Interviewer: The target is small ribosomal subunit protein uS15 from Maridesulfovibrio salexigens: MVMTAEAKAKVIEEYQTKPGDTGSPEVQVALLTARIKYLTDHFKTHKKDFHSRTGLLKMVGQRRNILKYLKSKDVQRYRDLIARLGLRK

The starting nanobody, numbered sequentially, is: EVQLVESGGGLVQPGRSLTLSCAASGFTIDDYLMGWYRQAPGKQRELVAAIEDDGTYYADSVKGRFTISRDNAKNSIYLQMNSLRPEDTALYYCAALDLNSDIQELYWGQGTQVTVSS

Predicted starting complex, target first:
């Protein structure tokens, strides 16, 4: 459930739009995607250890909201980001 | 093809009830994390209720008034909305998440409009 500080820092470094960027749509979506993937993979092998999947739904919804905002602001940044992350349009 | 089709929306007076339905095709809902979201004008889409095998979730704003249920034989989920308020006015979306997929995105329906107004 909790990403390591190292894993979080690596995602920020890869997706930051400038040095020090921790809050852009790209960084926010990338961090959410990493957390969602971790939880989804974890559920495949530890099904009984996770009682509330509500958090997963909230994160996926949050990611959708940020992506929709980015698309409305800059379609090309949106397209580049979903391609980098392997997400569907 | 995966499809979710919502129905049951309408215009109702405050304090009244509606039942929303969501029929799924192209997958079986028993393998998915299912939920209802809503989006009021000018607002972000928000999770309202969710259901899985033995658990349900409700947003605080609807807890005690809304009930989510599912019928695996009809491959459908429902949202019973009681004591409706004007602030429940929104486009209501059915959503599905496949926990076993490499793609961690929600499938969405087209939405059904609920308007609570005197």
């Amino acid at each position: 459930m909790v990403m390591t500080a190292e894993a979080k820092a690596k995602v920020i470094e890869e997706y930051q739009t400038k040095p020090g960027d921790t809050g852009s749509p790209e960084v926010q979506v990338a961090l959410l995607t990493a957390r969602i993937k971790y939880l989804t993979d974890h559920f495949k092998t530890h099904k009984k250890d996770f009682h509330s999947r509500t958090g997963l739904l909230k994160m996926v919804g949050q990611r959708r909201n940020i992506l929709k905002y980015l698309k409305s602001k800059d379609v090309q940044r949106y397209r580049d980001l979903i391609a980098r992350l392997g997400l569907r349009k | 093809e995966v499809q979710l089709v919502e129905s049951g929306g309408g215009l109702v007076q405050p304090g009244r009830s509606l039942t929303l339905s969501c029929a799924a095709s192209g997958f079986t809902i028993d393998d998915y994390l299912m939920g209802w979201y809503r989006q009021a004008p000018g607002k972000q889409r928000e999770l309202v209720a969710a259901i899985e095998d033995d658990g349900t979730y409700y947003a605080d704003s609807v807890k005690g008034r809304f009930t989510i249920s599912r019928d695996n034989a009809k491959n459908s989920i429902y949202l019973q909305m009681n004591s409706l308020r004007p602030e429940d006015t929104a486009l209501y979306y059915c959503a599905a998440l496949d926990l076993n997929s490499d793609i961690q995105e929600l499938y969405w329906g087209q939405g059904t409009q609920v308007t609570v107004s005197s």

Designer: Every structure here, and every gain, loss or lack of change, is computed rather than measured.

Interviewer: The first design changes the binder's E to Q at position 52, Y to T at 57, Q to D at 104 and E to Y at 105. What happens?

Designer: Computed binding goes down. Neither design can be placed reliably on the target, so contacts offer no explanation.

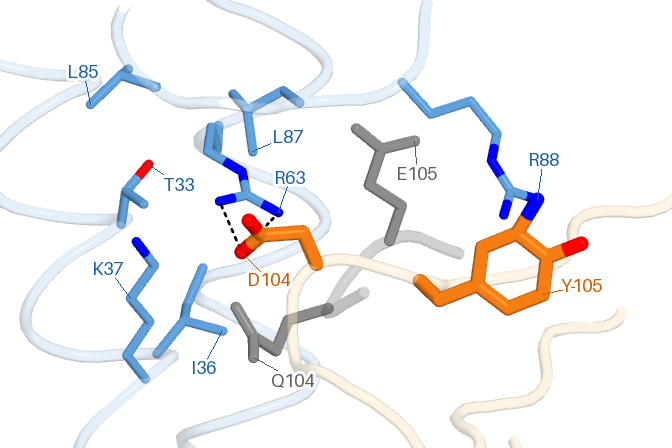
Binder Q to D at 104 and E to Y at 105 appear near target R63 and R88, with old side chains gray, new ones orange and target residues blue. Only one of the repeated predictions is pictured each time, with dashes for its possible hydrogen bonds; the text follows the consensus of the predictions, so the two can differ.

Interviewer: What about L to P at position 99 and I to V at 103, in CDR3?

Designer: The pair is predicted to be neutral, with placement still uncertain.

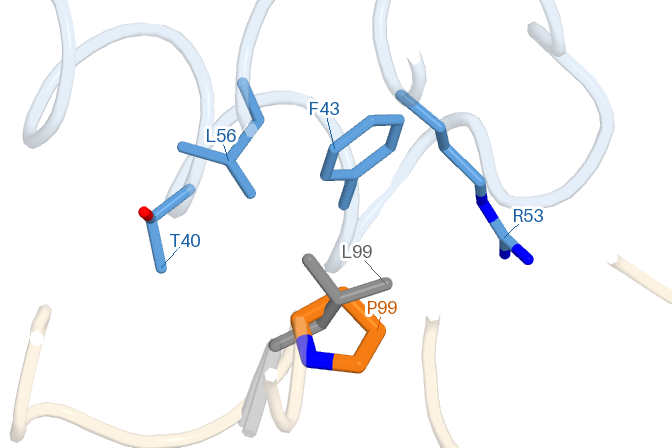
L to P at 99, near target T40 and F43.

Interviewer: And Y to S at position 57, S to D at 101, Q to D at 104 and E to G at 105?

Designer: Predicted binding is weaker than the start's, with no dependable contacts to interpret.

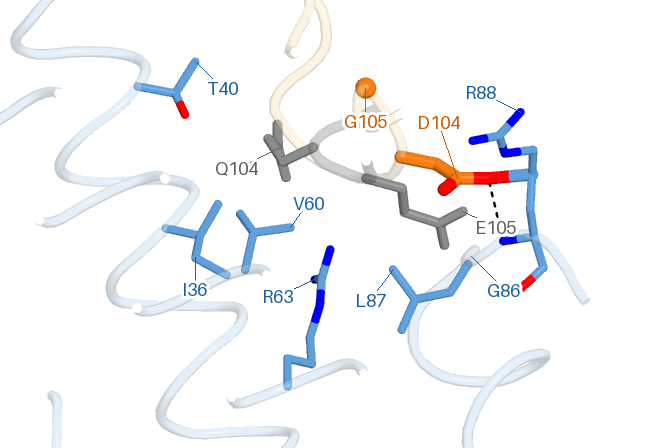
Q to D at 104 and E to G at 105, near target R63 and R88.

Interviewer: Q to V at position 104 with L to W at 106?

Designer: These are predicted to be deleterious, and the binder's orientation stays unresolved.

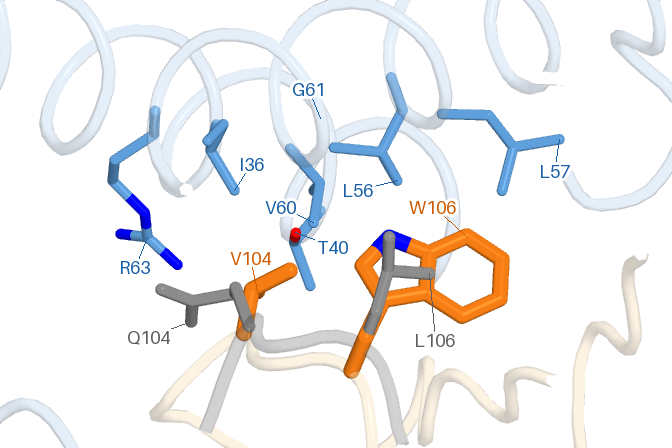
Q to V at 104 and L to W at 106, near target I36 and V60.

Interviewer: How about L to Q at position 33, M to W at 34, A to W at 50 and Q to Y at 104?

Designer: Computed binding falls, and no trustworthy structure shows why.

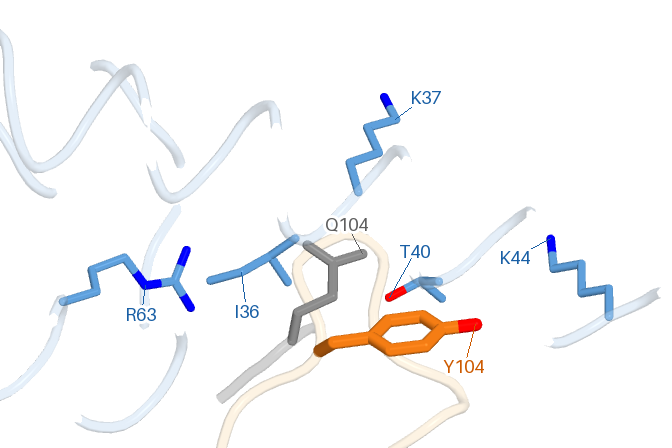
Q to Y at 104, near target I36 and T40.

Interviewer: Suppose L to P at position 99 comes with E to R at 105?

Designer: That is predicted to destabilize the complex, whose geometry remains unclear.

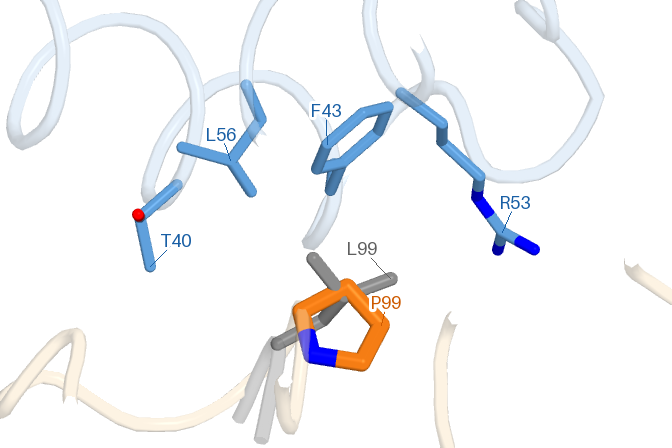
L to P at 99, near target F43 and L56.

Interviewer: And I to D at position 103 with L to F at 106?

Designer: Predicted binding is about unchanged, again without reliable placement. The start remains the working design.

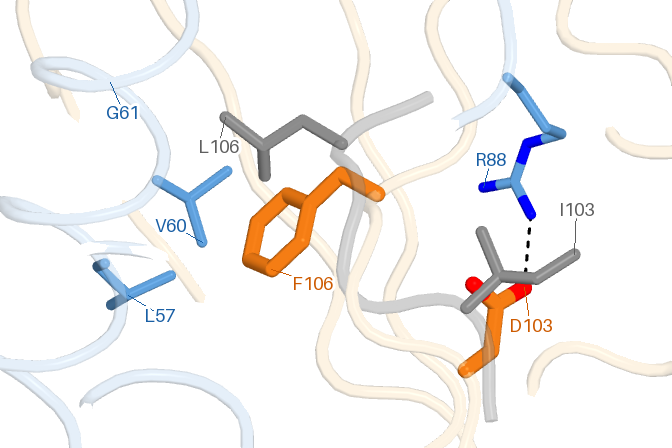
I to D at 103 and L to F at 106, near target V60 and R88.

Interviewer: What about E to W at position 52, in CDR2, and E to D at 105?

Designer: Computed binding goes up slightly, making this the working design. An interface now emerges: W52 lies against target F50 and R53, and D105 forms a salt bridge with target R64. Aromatic packing, charge pairing or both may help.

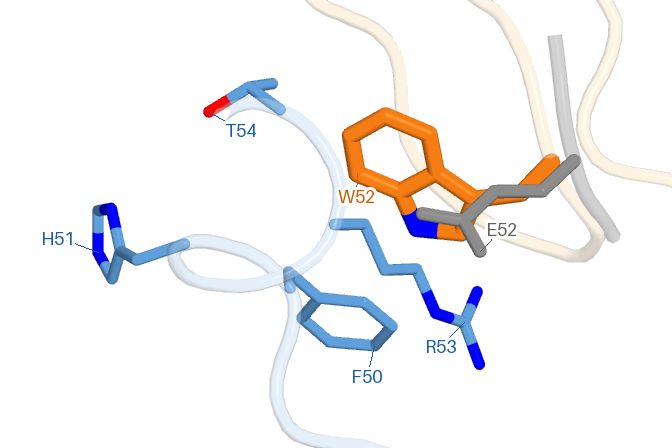
E to W at 52, near target F50 and R53.

Interviewer: Next come W to E at position 52, I to V at 103, Q to L at 104 and D to E at 105. What do I103 and Q104 touch beforehand?

Designer: I103 meets target I36, T40, L56 and V60, Q104 meets target L87 and R88, and both backbones hydrogen-bond to target R63. With the mutations, predicted binding is weaker. Placement becomes uncertain, and no single mutation can be blamed.

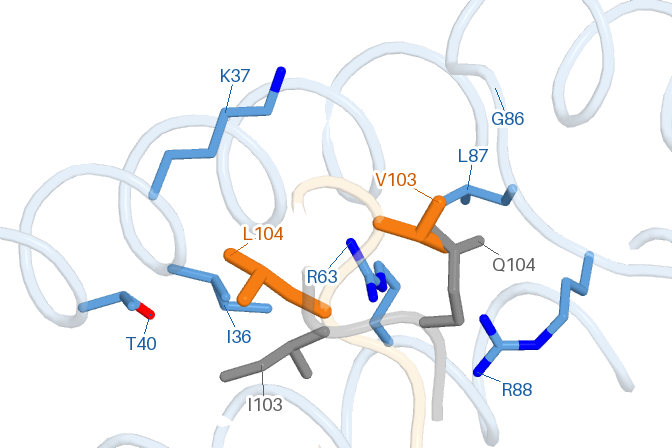
I to V at 103 and Q to L at 104, near target I36 and R63.

Interviewer: What if W to E at position 52 comes with D to G at 53, whose aspartate only grazes target R53?

Designer: That is predicted to be neutral and isn't kept. E52 still contacts target F50 and R53 and adds a salt bridge to the arginine, perhaps offsetting the lost ring. G53 makes no lasting contact.

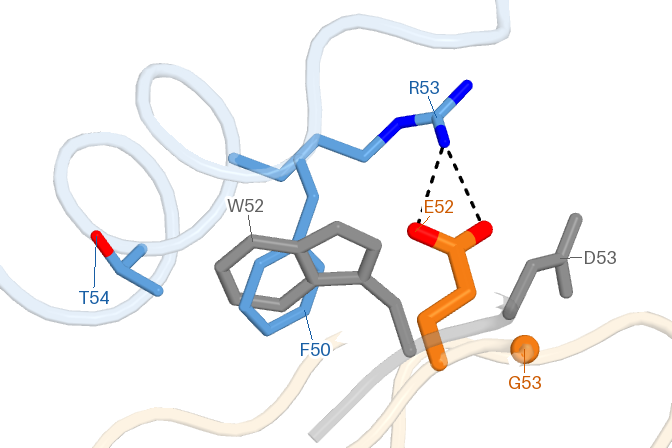
W to E at 52 and D to G at 53, near target F50 and R53.

Interviewer: Binder L99 rests on target F43. How about L to V at position 99, with W to E at 52, Q to L at 104 and D to E at 105?

Designer: Computed binding drops, and the interface is no longer well defined. Undoing both earlier mutations may contribute.

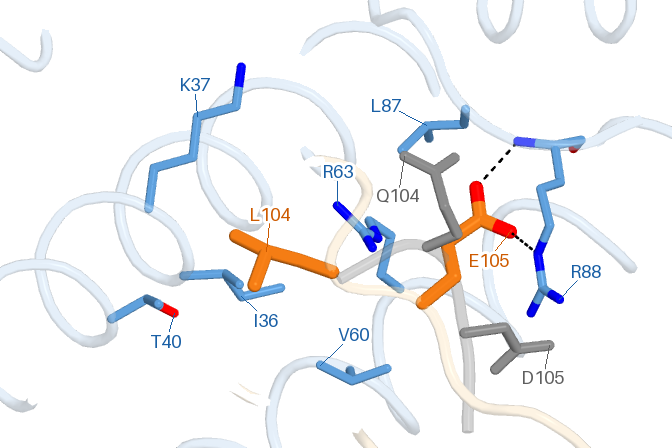
Q to L at 104 and D to E at 105, near target R63 and R88.

Interviewer: Binder Y57 touches target T54 and hydrogen-bonds to target K58. What about Y to G at position 57 with Q to L at 104?

Designer: They are predicted to be slightly deleterious. Losing the tyrosine's contacts could matter, but the new structure is too uncertain to tell.

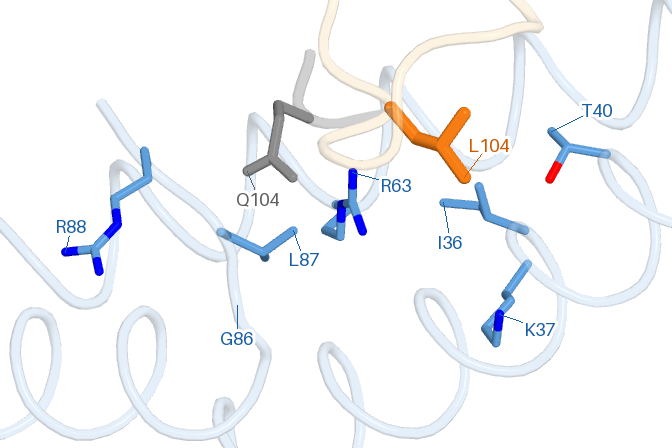
Q to L at 104, near target L87 and R88.

Interviewer: And Q to L at position 104 with L to E at 106, where the leucine contacts target V60?

Designer: Predicted binding is stronger, and both mutations carry forward. The binder shifts: L104 settles against target I36 and L56, while E106 forms a salt bridge with target R63 and a backbone hydrogen bond with target R88. Matching hydrophobic and charged partners plausibly helps, though L104 also appears in losing designs, so any benefit seems to depend on context.

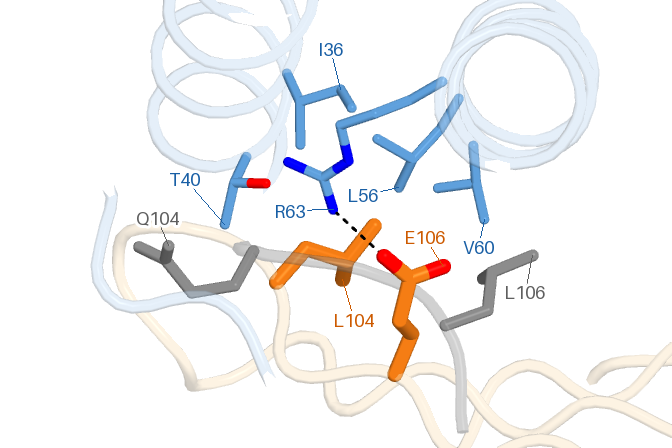
Q to L at 104 and L to E at 106, near target I36, L56 and R63, with the old binder overlaid on the new pose.

Interviewer: Now take L to I at position 33, A to Y at 50, Y to Q at 57 and D to K at 102.

Designer: Beforehand, L33 in CDR1 touches target R53 and L57, A50 touches target L57, Y57 touches target T54, and D102 pairs with target K44. The set is predicted to stabilize the complex and becomes the working design. Y50 spans target R53, T54 and L57, hydrogen-bonding to the threonine's side chain and backbone. I33 retains target L57, Q57 and K102 make only glancing contacts, and binder W52 gains target F43 and L56. The tyrosine's reach is a plausible cause, though it isn't isolated.

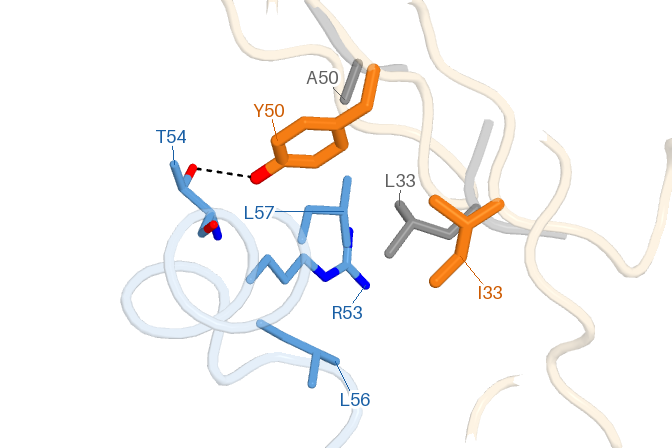
A to Y at 50 and L to I at 33, near target R53, T54 and L57.

Interviewer: From those contacts, what follows Y to A at position 50 and W to E at 52?

Designer: Predicted binding is probably weaker. A50 keeps only target L57, and E52 only a salt bridge to target R53, which may not replace the rings' packing and hydrogen bonds.

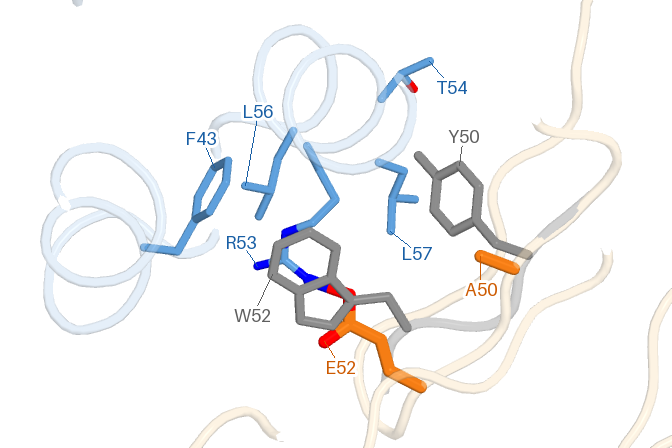
Y to A at 50 and W to E at 52, near target R53 and L57.

Interviewer: Binder S101 and K102 only brush the target, and D105 now rests on target R88. What about S to G at position 101, K to D at 102, D to E at 105 and W to E at 52?

Designer: Computed binding holds about level, so the working design stays. E52, D102 and E105 form salt bridges with target R53, K44 and R88 respectively, possibly compensating for the tryptophan's packing.

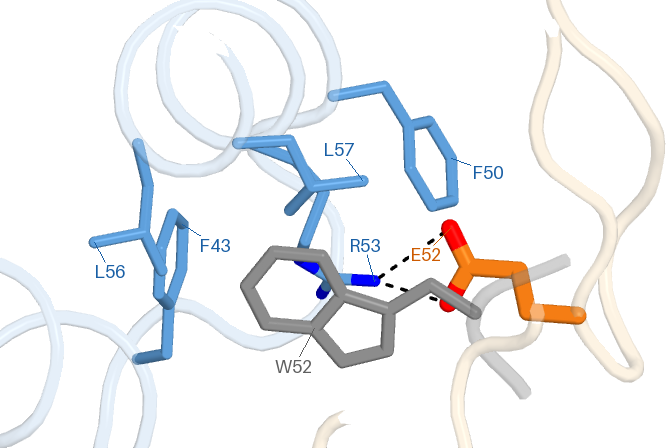
W to E at 52, near target F43 and R53.

Interviewer: And Y to F at position 50, removing the hydroxyl beside target T54, with Y to W at 107, which lies against target R88?

Designer: Computed binding goes down slightly. Both rings keep their packing partners, but F50 makes no hydrogen bonds to target T54. That suggests the hydroxyl helps, although W107 could share responsibility.

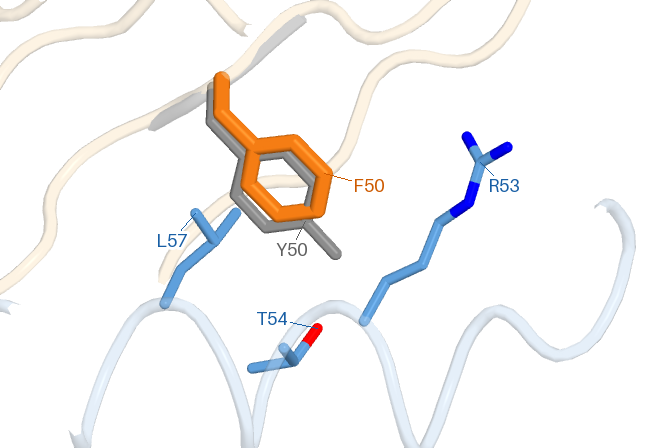
Y to F at 50, near target R53, T54 and L57.

Interviewer: Binder G55 has no consistent contact, and S101 skims target T40. What about G to N at position 55 and S to A at 101?

Designer: They are predicted to be slightly beneficial, and both are kept. N55 grazes target F50 and R53, while A101 has no regular partner. Elsewhere, binder L99 gains target T40 and binder D105 gains target L87, so the effect may be indirect.

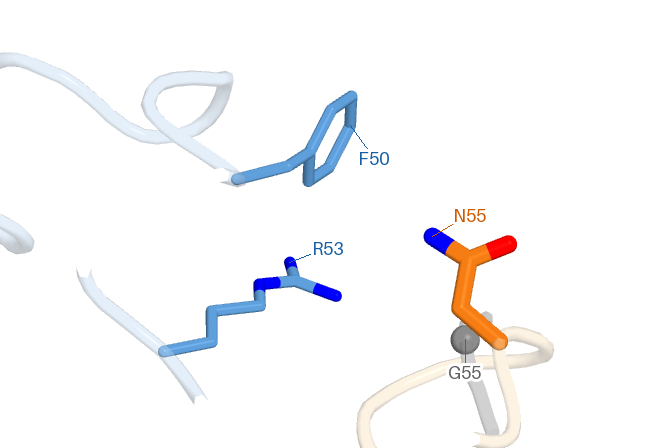
G to N at 55, near target F50 and R53.

Interviewer: Binder Y50 and W52 still cover the patch around target R53 and L57. What do Y to A at position 50 and W to E at 52 do here?

Designer: They are predicted to destabilize the complex. A50 scarcely reaches target L57, while E52 contacts target F50 and pairs with target R53. Since glutamate at 52 is tolerated in some other combinations, losing Y50 is the likelier cause.

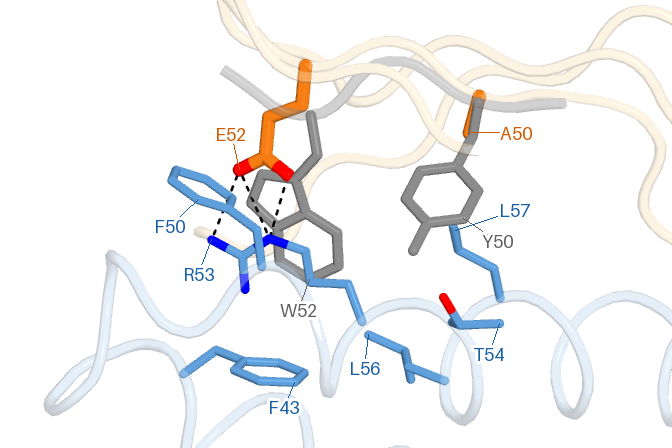
Y to A at 50 and W to E at 52, near target F50, R53 and T54.

Interviewer: Which design is best overall?

Designer: The working design that gains N55 and A101. Its predicted binding is far stronger than the start's, with moderate confidence in the interface: EVQLVESGGGLVQPGRSLTLSCAASGFTIDDYIMGWYRQAPGKQRELVAYIWDDNTQYADSVKGRFTISRDNAKNSIYLQMNSLRPEDTALYYCAALDLNAKILDEYWGQGTQVTVSS

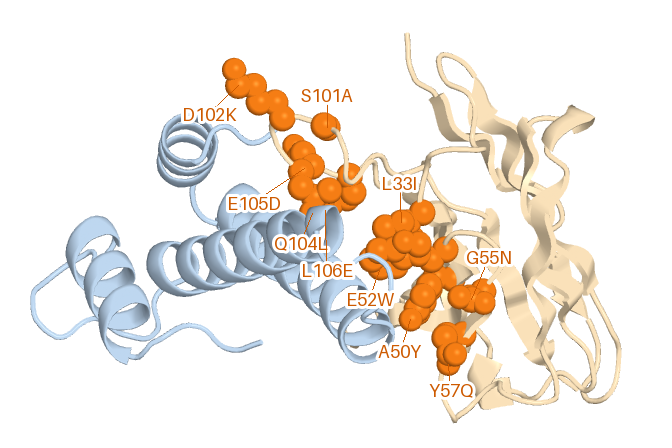
The whole complex shows the target in pale blue, the binder in pale orange and side chains differing from the start as orange spheres.

Interviewer: What does this target want from a binder?

Designer: The predictions favor hydrophobic packing on its helices, with acidic partners for its arginines. In CDR2, that means tyrosine at 50, hydrogen-bonding to target T54, and tryptophan at 52 against target F43, R53, L56 and L57, although glutamate can sometimes substitute there. Binder I33, L47 and L97 also surround target L57.

In CDR3, they favor leucine at 104 against target I36 and T40, together with glutamate at 106 for target R63 and an acidic residue at 105 for target R88.

They disfavor removing both CDR2 rings at 50 and 52 and, more tentatively, losing the hydroxyl at 50. Because the mutations come in groups, these preferences are best read as combinations.